User: The target is the two-component response regulator VirG from Tritonibacter multivorans, possibly just one domain of it.

Target sequence: MAHVLVLEDDPGLRLVFAEALRRQGDRVDAVGSCAEAIAYLRCVCPSLVVLDLKIGSELSLSVADYAALRYPQLPVLCVTGCGMFAHGELFALSPNISCVLRKPVSIQDFRSTVQHMCTTLRCAAS

Starting minibinder: HVSDEEFARIAAEYMSGQFAEYRREGDEEGFRELLNELWLDLINLGVDMSLKQFEAIVEEVLAAQ

The two are predicted to dock like this:
């Protein structure tokens, strides 16, 4: 069982991601803004952050930066439709970004990636 | 908390752009393939729904757009 924070401003997609993970047995807390995500991370260290790079009109880089400073070992999965960055550039945005998925991503690929990251990267976080 | 029908509906909404594009192009094979794949994803997550029931949900989602 993993504990996942999902940051996604689209309420429908937020529910798809959260429900897919919950049905596979994960605890999921899902938020729609960078401010909510940072407030969450001030109090709770999840096992993984799922981060949409574009939240409304802003980039969620502040969330990635906060996670990297507060929890250097916390992996981040970036899931984005934003074409502003090449795939390799996304990994350079934060040392905690360990995997990137571009939308649309299948529910199977999404949940399998989360399971892999929570079991492999946490164990190898040293 | 989310019912099987509600989850199936939000999943269909997530992929609705792809469904709509296949229909616009007349690509019935691509549409059917996406429908089957998404339905399989849902039943693998414990959704109790037939393919026909899911197809009806997808049609409702597309009609609402």
């Amino acid at each position: 069982m993993a504990h996942v924070l999902v940051l996604e401003d689209d309420p429908g997609l937020r529910l798809v991601f959260a429900e897919a993970l919950r049905r596979q047995g994960d605890r999921v807390d899902a938020v729609g803004s960078c401010a909510e995500a940072i407030a969450y991370l001030r109090c709770v260290c999840p096992s993984l952050v799922v981060l949409d790079l574009k939240i409304g009109s802003e980039l969620s880089l502040s969330v990635a930066d906060y996670a990297a400073l507060r929890y250097p070992q916390l992996p981040v999965l970036c899931v984005t439709g934003c074409g502003m960055f090449a795939h390799g550039e996304l990994f350079a945005l934060s040392p905690n970004i360990s995997c990137v998925l571009r939308k649309p991503v299948s529910i199977q690929d999404f949940r399998s990636t989360v399971q892999h990251m929570c079991t492999t990267l946490r164990c190898a976080a040293s | 908390h989310v019912s099987d029908e509600e989850f199936a509906r939000i999943a269909a909404e997530y992929m609705s752009g792809q469904f709509a594009e296949y229909r616009r192009e007349g690509d019935e094979e691509g549409f059917r393939e996406l429908l089957n794949e998404l339905w399989l994803d849902l039943i693998n997550l414990g959704v109790d729904m037939s393919l026909k029931q899911f197809e009806a949900i997808v049609e409702e989602v597309l009609a609402a757009q």

Expert: All structures and binding effects here are computed predictions, not measurements.

User: What's the verdict on mutating the binder's valine 2 to threonine and methionine 15 to tyrosine?

Expert: Unfavourable, with weaker predicted binding. Thr2 preserves Val2's contact with target Glu19 and its backbone hydrogen bond to Arg23. Tyr15 leaves target Pro104, where methionine rests, to touch Ile107 and hydrogen-bond to the Val105 backbone. Binder Phe7 also loses target Ala20, so the new bond may not repay the lost packing.

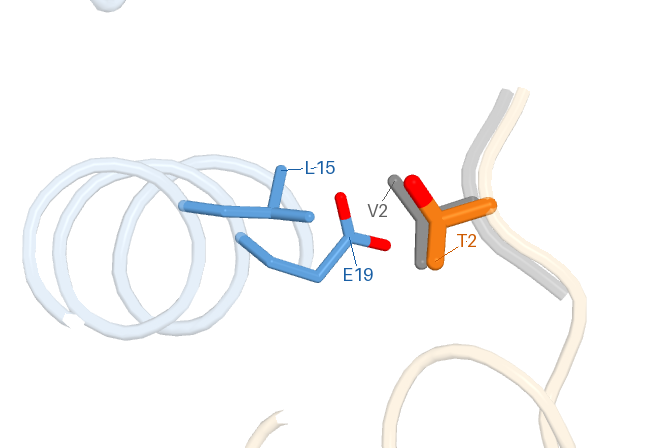
Valine 2 to threonine beside target Leu15 and Glu19, with the old side chain gray, the new one orange and target residues blue. Dashes in these pictures mark polar contacts in a single prediction; the text goes by what most predictions agree on, which may be fewer bonds.

User: Is the binder worse than the baseline after serine 3 to lysine and aspartate 4 to arginine?

Expert: Yes, it is predicted to bind far worse, with no reliable bound structure. Ser3 only grazes target Arg23, but Asp4 forms a salt bridge with it. Removing that bridge and placing two positive charges nearby probably turns attraction into repulsion.

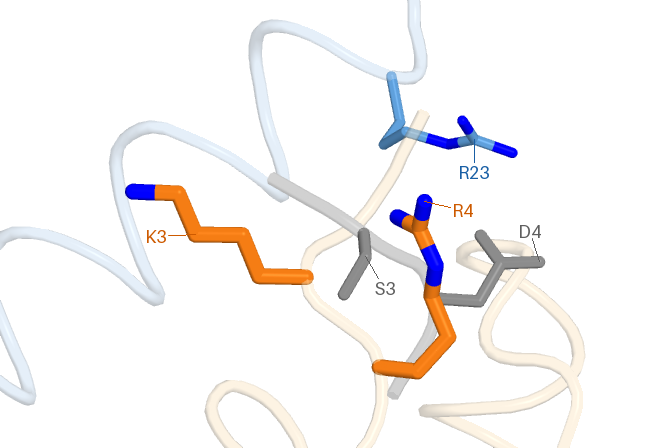
Serine 3 to lysine and aspartate 4 to arginine near target Arg23.

User: Do valine 2 to lysine and leucine 45 to aspartate weaken the interaction?

Expert: Yes, the modelled interaction weakens greatly, and the binder's placement becomes uncertain. Leu45, on its second helix, lies against target Ala20, Arg23 and Arg111. Aspartate might seem suited to arginines, but their long carbon stems may favor a hydrophobic partner. Lys2, replacing a valine beside target Arg23, could also contribute.

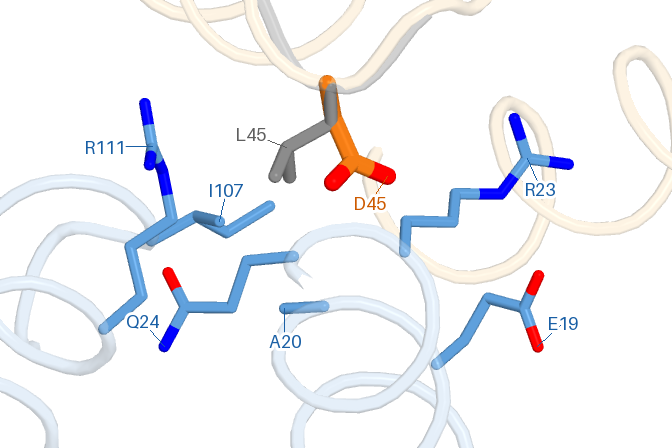
Leucine 45 to aspartate, overlaid on the earlier design's pose, near target Ala20, Arg23 and Arg111.

User: Give me a call on tyrosine 14 to histidine with aspartate 41 to serine: keep, cut, or indifferent?

Expert: Cut; predicted binding worsens. Tyr14, on the binder's first helix, covers target Leu13, Val16 and Val105. His14 retains the hydrogen bond to the Val105 backbone but packs only against Leu13, so the smaller ring may underfill this hydrophobic patch. Position 41 also shifts from target Gln108 to Ile107, which blurs the cause.

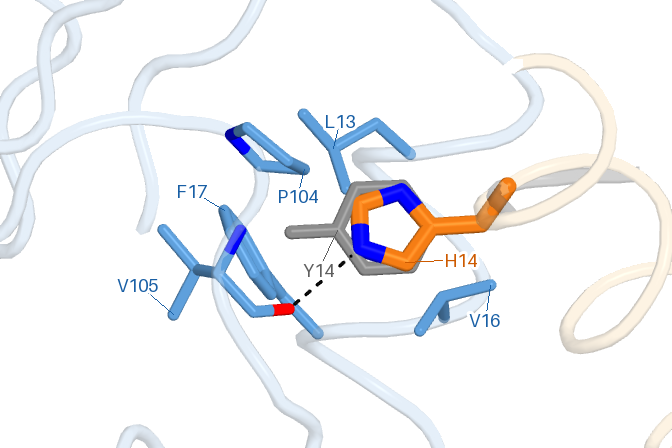
Tyrosine 14 to histidine among target Leu13, Val16 and Val105.

User: True or false: alanine 11 to leucine with valine 47 to methionine would boost affinity.

Expert: False; predicted affinity drops sharply, and no convincing complex emerges. Ala11 sits just within reach of target Val16 and Ile107, and loop residue Val47 brushes target Arg23. Both replacements are larger, so crowding at either site is plausible.

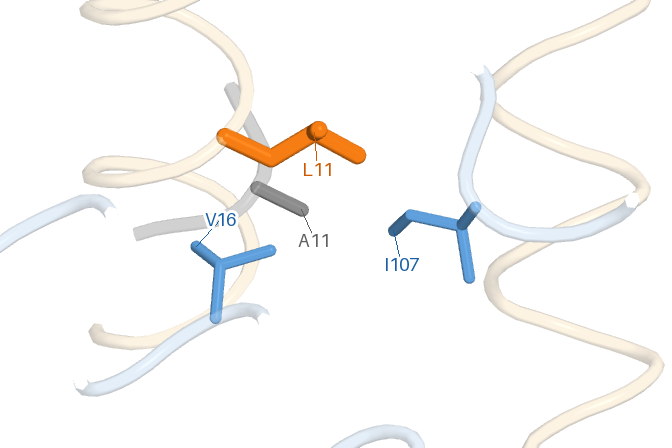
Alanine 11 to leucine beside target Val16 and Ile107.

User: Do alanine 11 to methionine and glutamine 18 to glutamate reduce affinity?

Expert: Yes, they reduce the computed affinity. Met11 reaches target Ile107 more fully than alanine does, but binder Tyr14 loses its packing against target Val105. Glu18 gives up glutamine's faint touch on target Pro104. Bulk at position 11 may disturb the nearby tyrosine, though this pair cannot establish that.

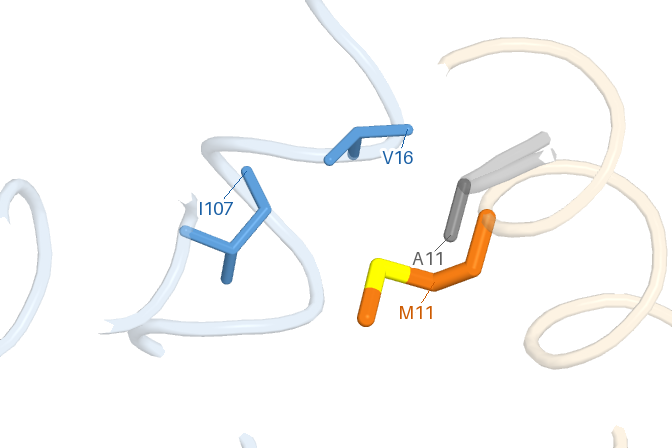
Alanine 11 to methionine beside target Val16 and Ile107.

User: What's the verdict on arginine 32 to glutamine and isoleucine 57 to leucine?

Expert: Favourable: predicted binding improves, and both mutations enter the baseline. These positions, on the second and third helices, have no lasting target contact before or after. Binder Gln18 now settles against target Pro104, perhaps through a small adjustment of the fold, but the contacts offer no direct explanation.

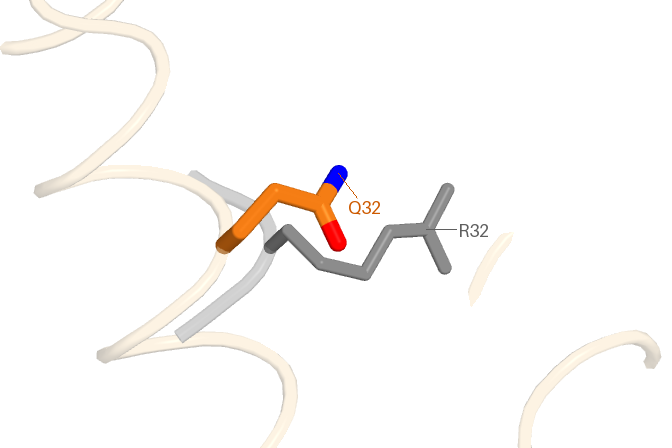
Arginine 32 to glutamine, with no target residue close enough to show.

User: Is the binder worse than this new baseline after leucine 38 to tyrosine and leucine 45 to isoleucine?

Expert: Yes, far worse in the prediction, which finds no dependable binding position. Leu38 skims target Ile107, where tyrosine may be too large. Leu45 has its three packing partners plus a backbone hydrogen bond to target Arg23, and isoleucine's branch near the backbone could spoil that fit.

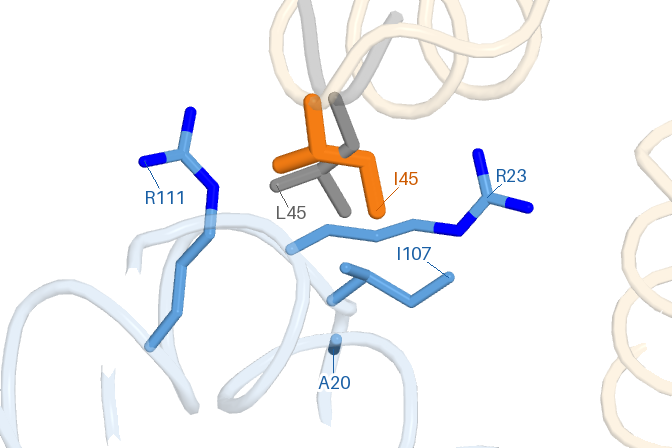
Leucine 45 to isoleucine near target Ala20, Arg23 and Arg111.

User: Do glutamine 18 to asparagine and leucine 45 to aspartate weaken the interaction?

Expert: Yes, the predicted interaction is much weaker, with no settled arrangement. The shorter Asn18 may fall short of target Pro104. However, Asp45 has now accompanied a large loss with two different partner mutations, casting suspicion on the missing leucine.

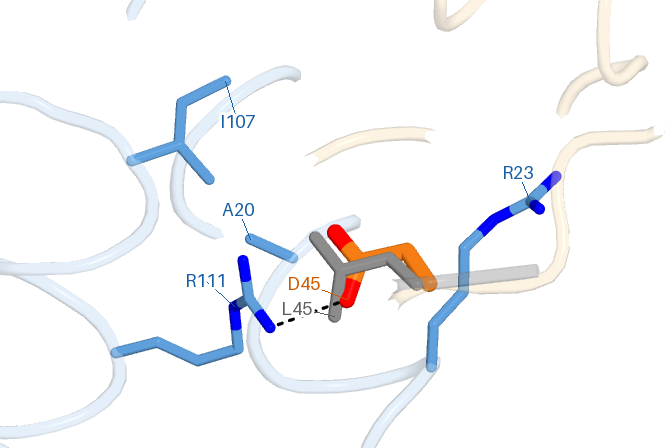
Leucine 45 to aspartate near target Ala20, Arg23, Ile107 and Arg111.

User: Keep, cut, or indifferent on phenylalanine 7 to asparagine?

Expert: Cut; modelled binding worsens greatly, leaving no trustworthy complex. Phe7 lies across Glu19, Ala20 and Arg23 on a target helix. This lone mutation shows that the position matters, probably because a small polar amide cannot replace the ring's broad nonpolar surface.

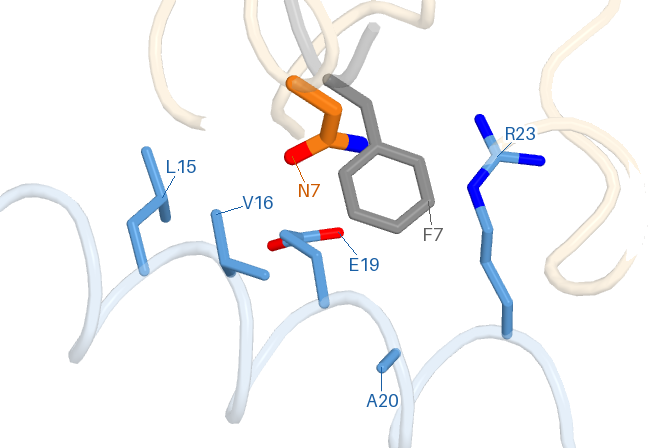
Phenylalanine 7 to asparagine facing target Glu19, Ala20 and Arg23.

User: True or false: asparagine 44 to glutamate with leucine 45 to aspartate would boost affinity.

Expert: False; expected affinity falls steeply, and the docking is unresolved. Asn44 is at the edge of target Arg111, so two acids might look complementary. Any attraction apparently fails to make up for Leu45's packing.

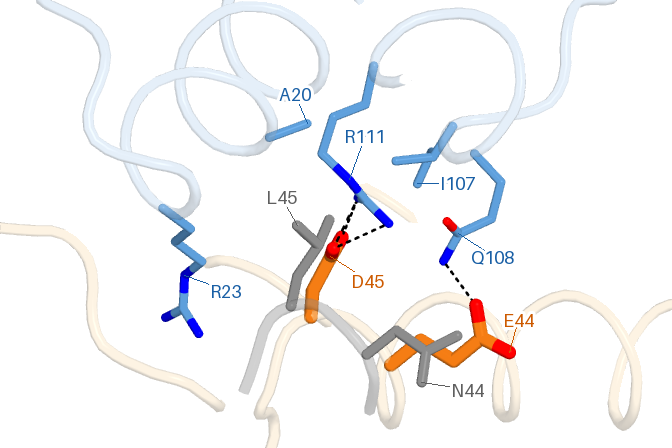
Asparagine 44 to glutamate and leucine 45 to aspartate near target Arg23 and Arg111.

User: Do valine 2 to leucine and leucine 45 to valine reduce affinity?

Expert: Yes, they lower predicted affinity. Leu2 adds a backbone hydrogen bond to target Glu19, and binder Phe7 gains target Val16. But Val45, while touching both target arginines, loses Ala20 and the hydrogen bond to Arg23, presumably through shorter reach. Binder Gln18 also leaves target Pro104.

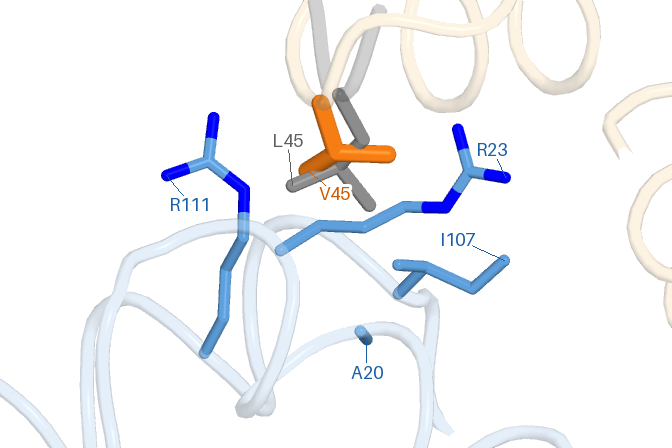
Leucine 45 to valine near target Ala20, Arg23 and Arg111.

User: What's the verdict on isoleucine 10 to valine?

Expert: Favourable: computed binding improves, so Val10 joins the baseline. It touches target Leu15 and Val16, just as isoleucine does. Binder Val2 gains target Leu15 and binder Tyr14 gains target Pro104, suggesting that a smaller side chain lets the first helix sit more snugly.

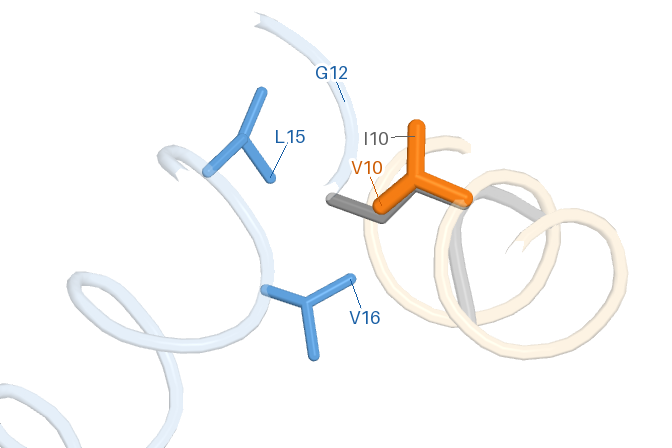
Isoleucine 10 to valine beside target Leu15 and Val16.

User: Is the binder worse than that baseline after leucine 45 to valine alone?

Expert: Yes, it is predicted to bind far worse. Val45 holds only target Arg111, losing Ala20 and Arg23, hydrogen bond included. Binder Val10 picks up target Gly12 without rescuing it. This isolates position 45: hydrophobicity alone seems insufficient without leucine's length and shape.

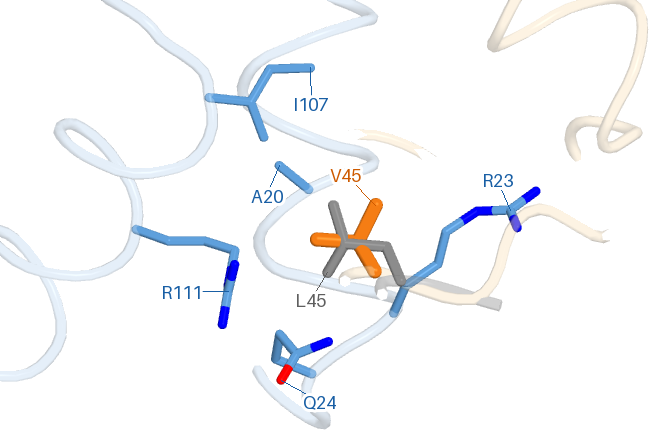
Leucine 45 to valine near target Ala20, Arg23 and Arg111.

User: Do aspartate 41 to glutamate and valine 47 to asparagine weaken the interaction?

Expert: Yes, the computed interaction weakens greatly. Baseline Asp41 touches target Ile107 and Gln108; Glu41 keeps Gln108 and forms a salt bridge with Arg111, but loses Ile107. Asn47, like valine, only brushes target Arg23. The contacts hardly explain so large a loss, but a new salt bridge evidently guarantees nothing.

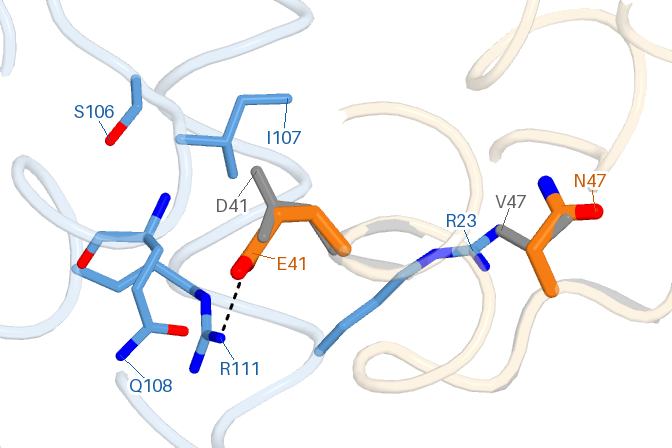
Aspartate 41 to glutamate and valine 47 to asparagine near target Arg23, Ile107, Gln108 and Arg111.

User: Keep, cut, or indifferent on valine 2 to arginine with glutamine 18 to lysine?

Expert: Cut; predicted binding worsens. Arg2 maintains valine's contacts with target Leu15, Glu19 and Arg23, and Lys18 stays against target Pro104. Contacts don't account for this, though added positive charge may be unwelcome near target Arg23 and Lys103.

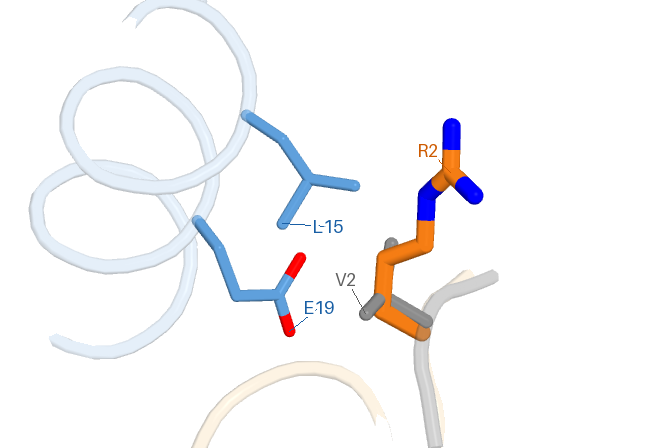
Valine 2 to arginine beside target Leu15 and Glu19.

User: True or false: valine 10 to glycine with glutamine 18 to glutamate would boost affinity.

Expert: True, predicted affinity rises, and both join the baseline. Gly10 gives up target Leu15 and only grazes Val16, Glu18 remains against target Pro104, and binder Tyr14 gains target Phe17. Less bulk may let the tyrosine settle deeper, or glutamate may suit nearby target Lys103. Neither mutation is isolated, and Glu18 also appears in the weaker Met11 variant.

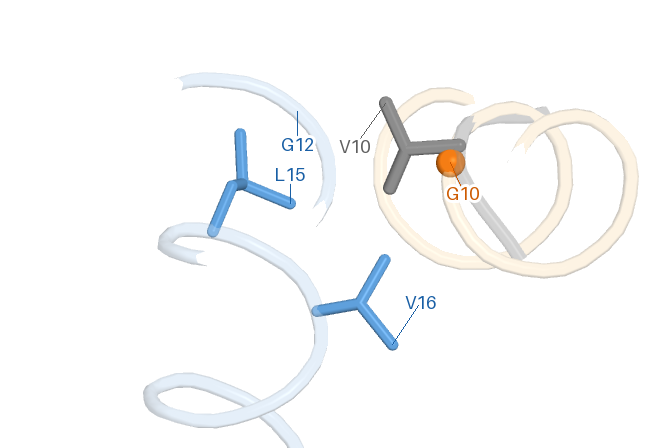
Valine 10 to glycine near target Gly12, Leu15 and Val16.

User: Which design is best overall?

Expert: This last one, carrying Gly10, Glu18, Gln32 and Leu57. It is predicted to bind far better than the start, with a confidently modelled interface.

Final sequence: HVSDEEFARGAAEYMSGEFAEYRREGDEEGFQELLNELWLDLINLGVDMSLKQFEALVEEVLAAQ

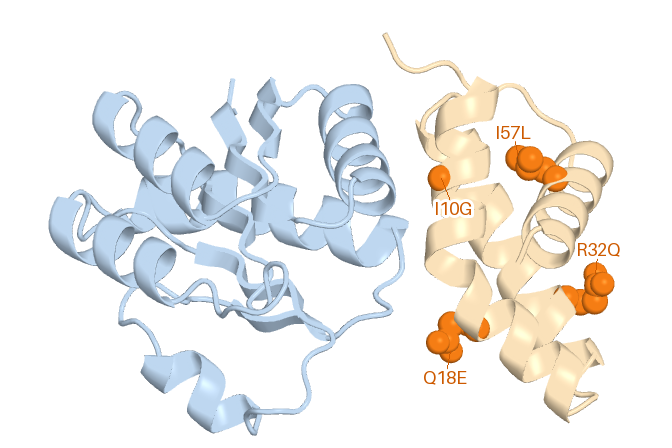
The final complex, with the target pale blue, the binder pale orange and side chains that differ from the start as orange spheres.

User: What does this target want from a binder?

Expert: The predictions most clearly favor an aromatic ring at binder position 7, across target Val16, Glu19, Ala20 and Arg23, and leucine at 45, against target Ala20, Arg23 and Arg111.

With less certainty, since the evidence comes from paired mutations, they favor Tyr14 against target Leu13, Phe17, Pro104 and Val105, hydrogen-bonding to the Val105 backbone. The same goes for Val2 and the salt-bridging Asp4 at target Arg23, Met15 and Glu18 at target Pro104, and Leu38 and Asp41 at target Ile107, with Asp41 also hydrogen-bonding to the Gln108 backbone.

Small side chains appear preferable at binder positions 10 and 11. The predictions argue against added positive charge at the binder's N-terminus, a small polar residue at 7, and shortening or charging Leu45 to suit the neighbouring arginines.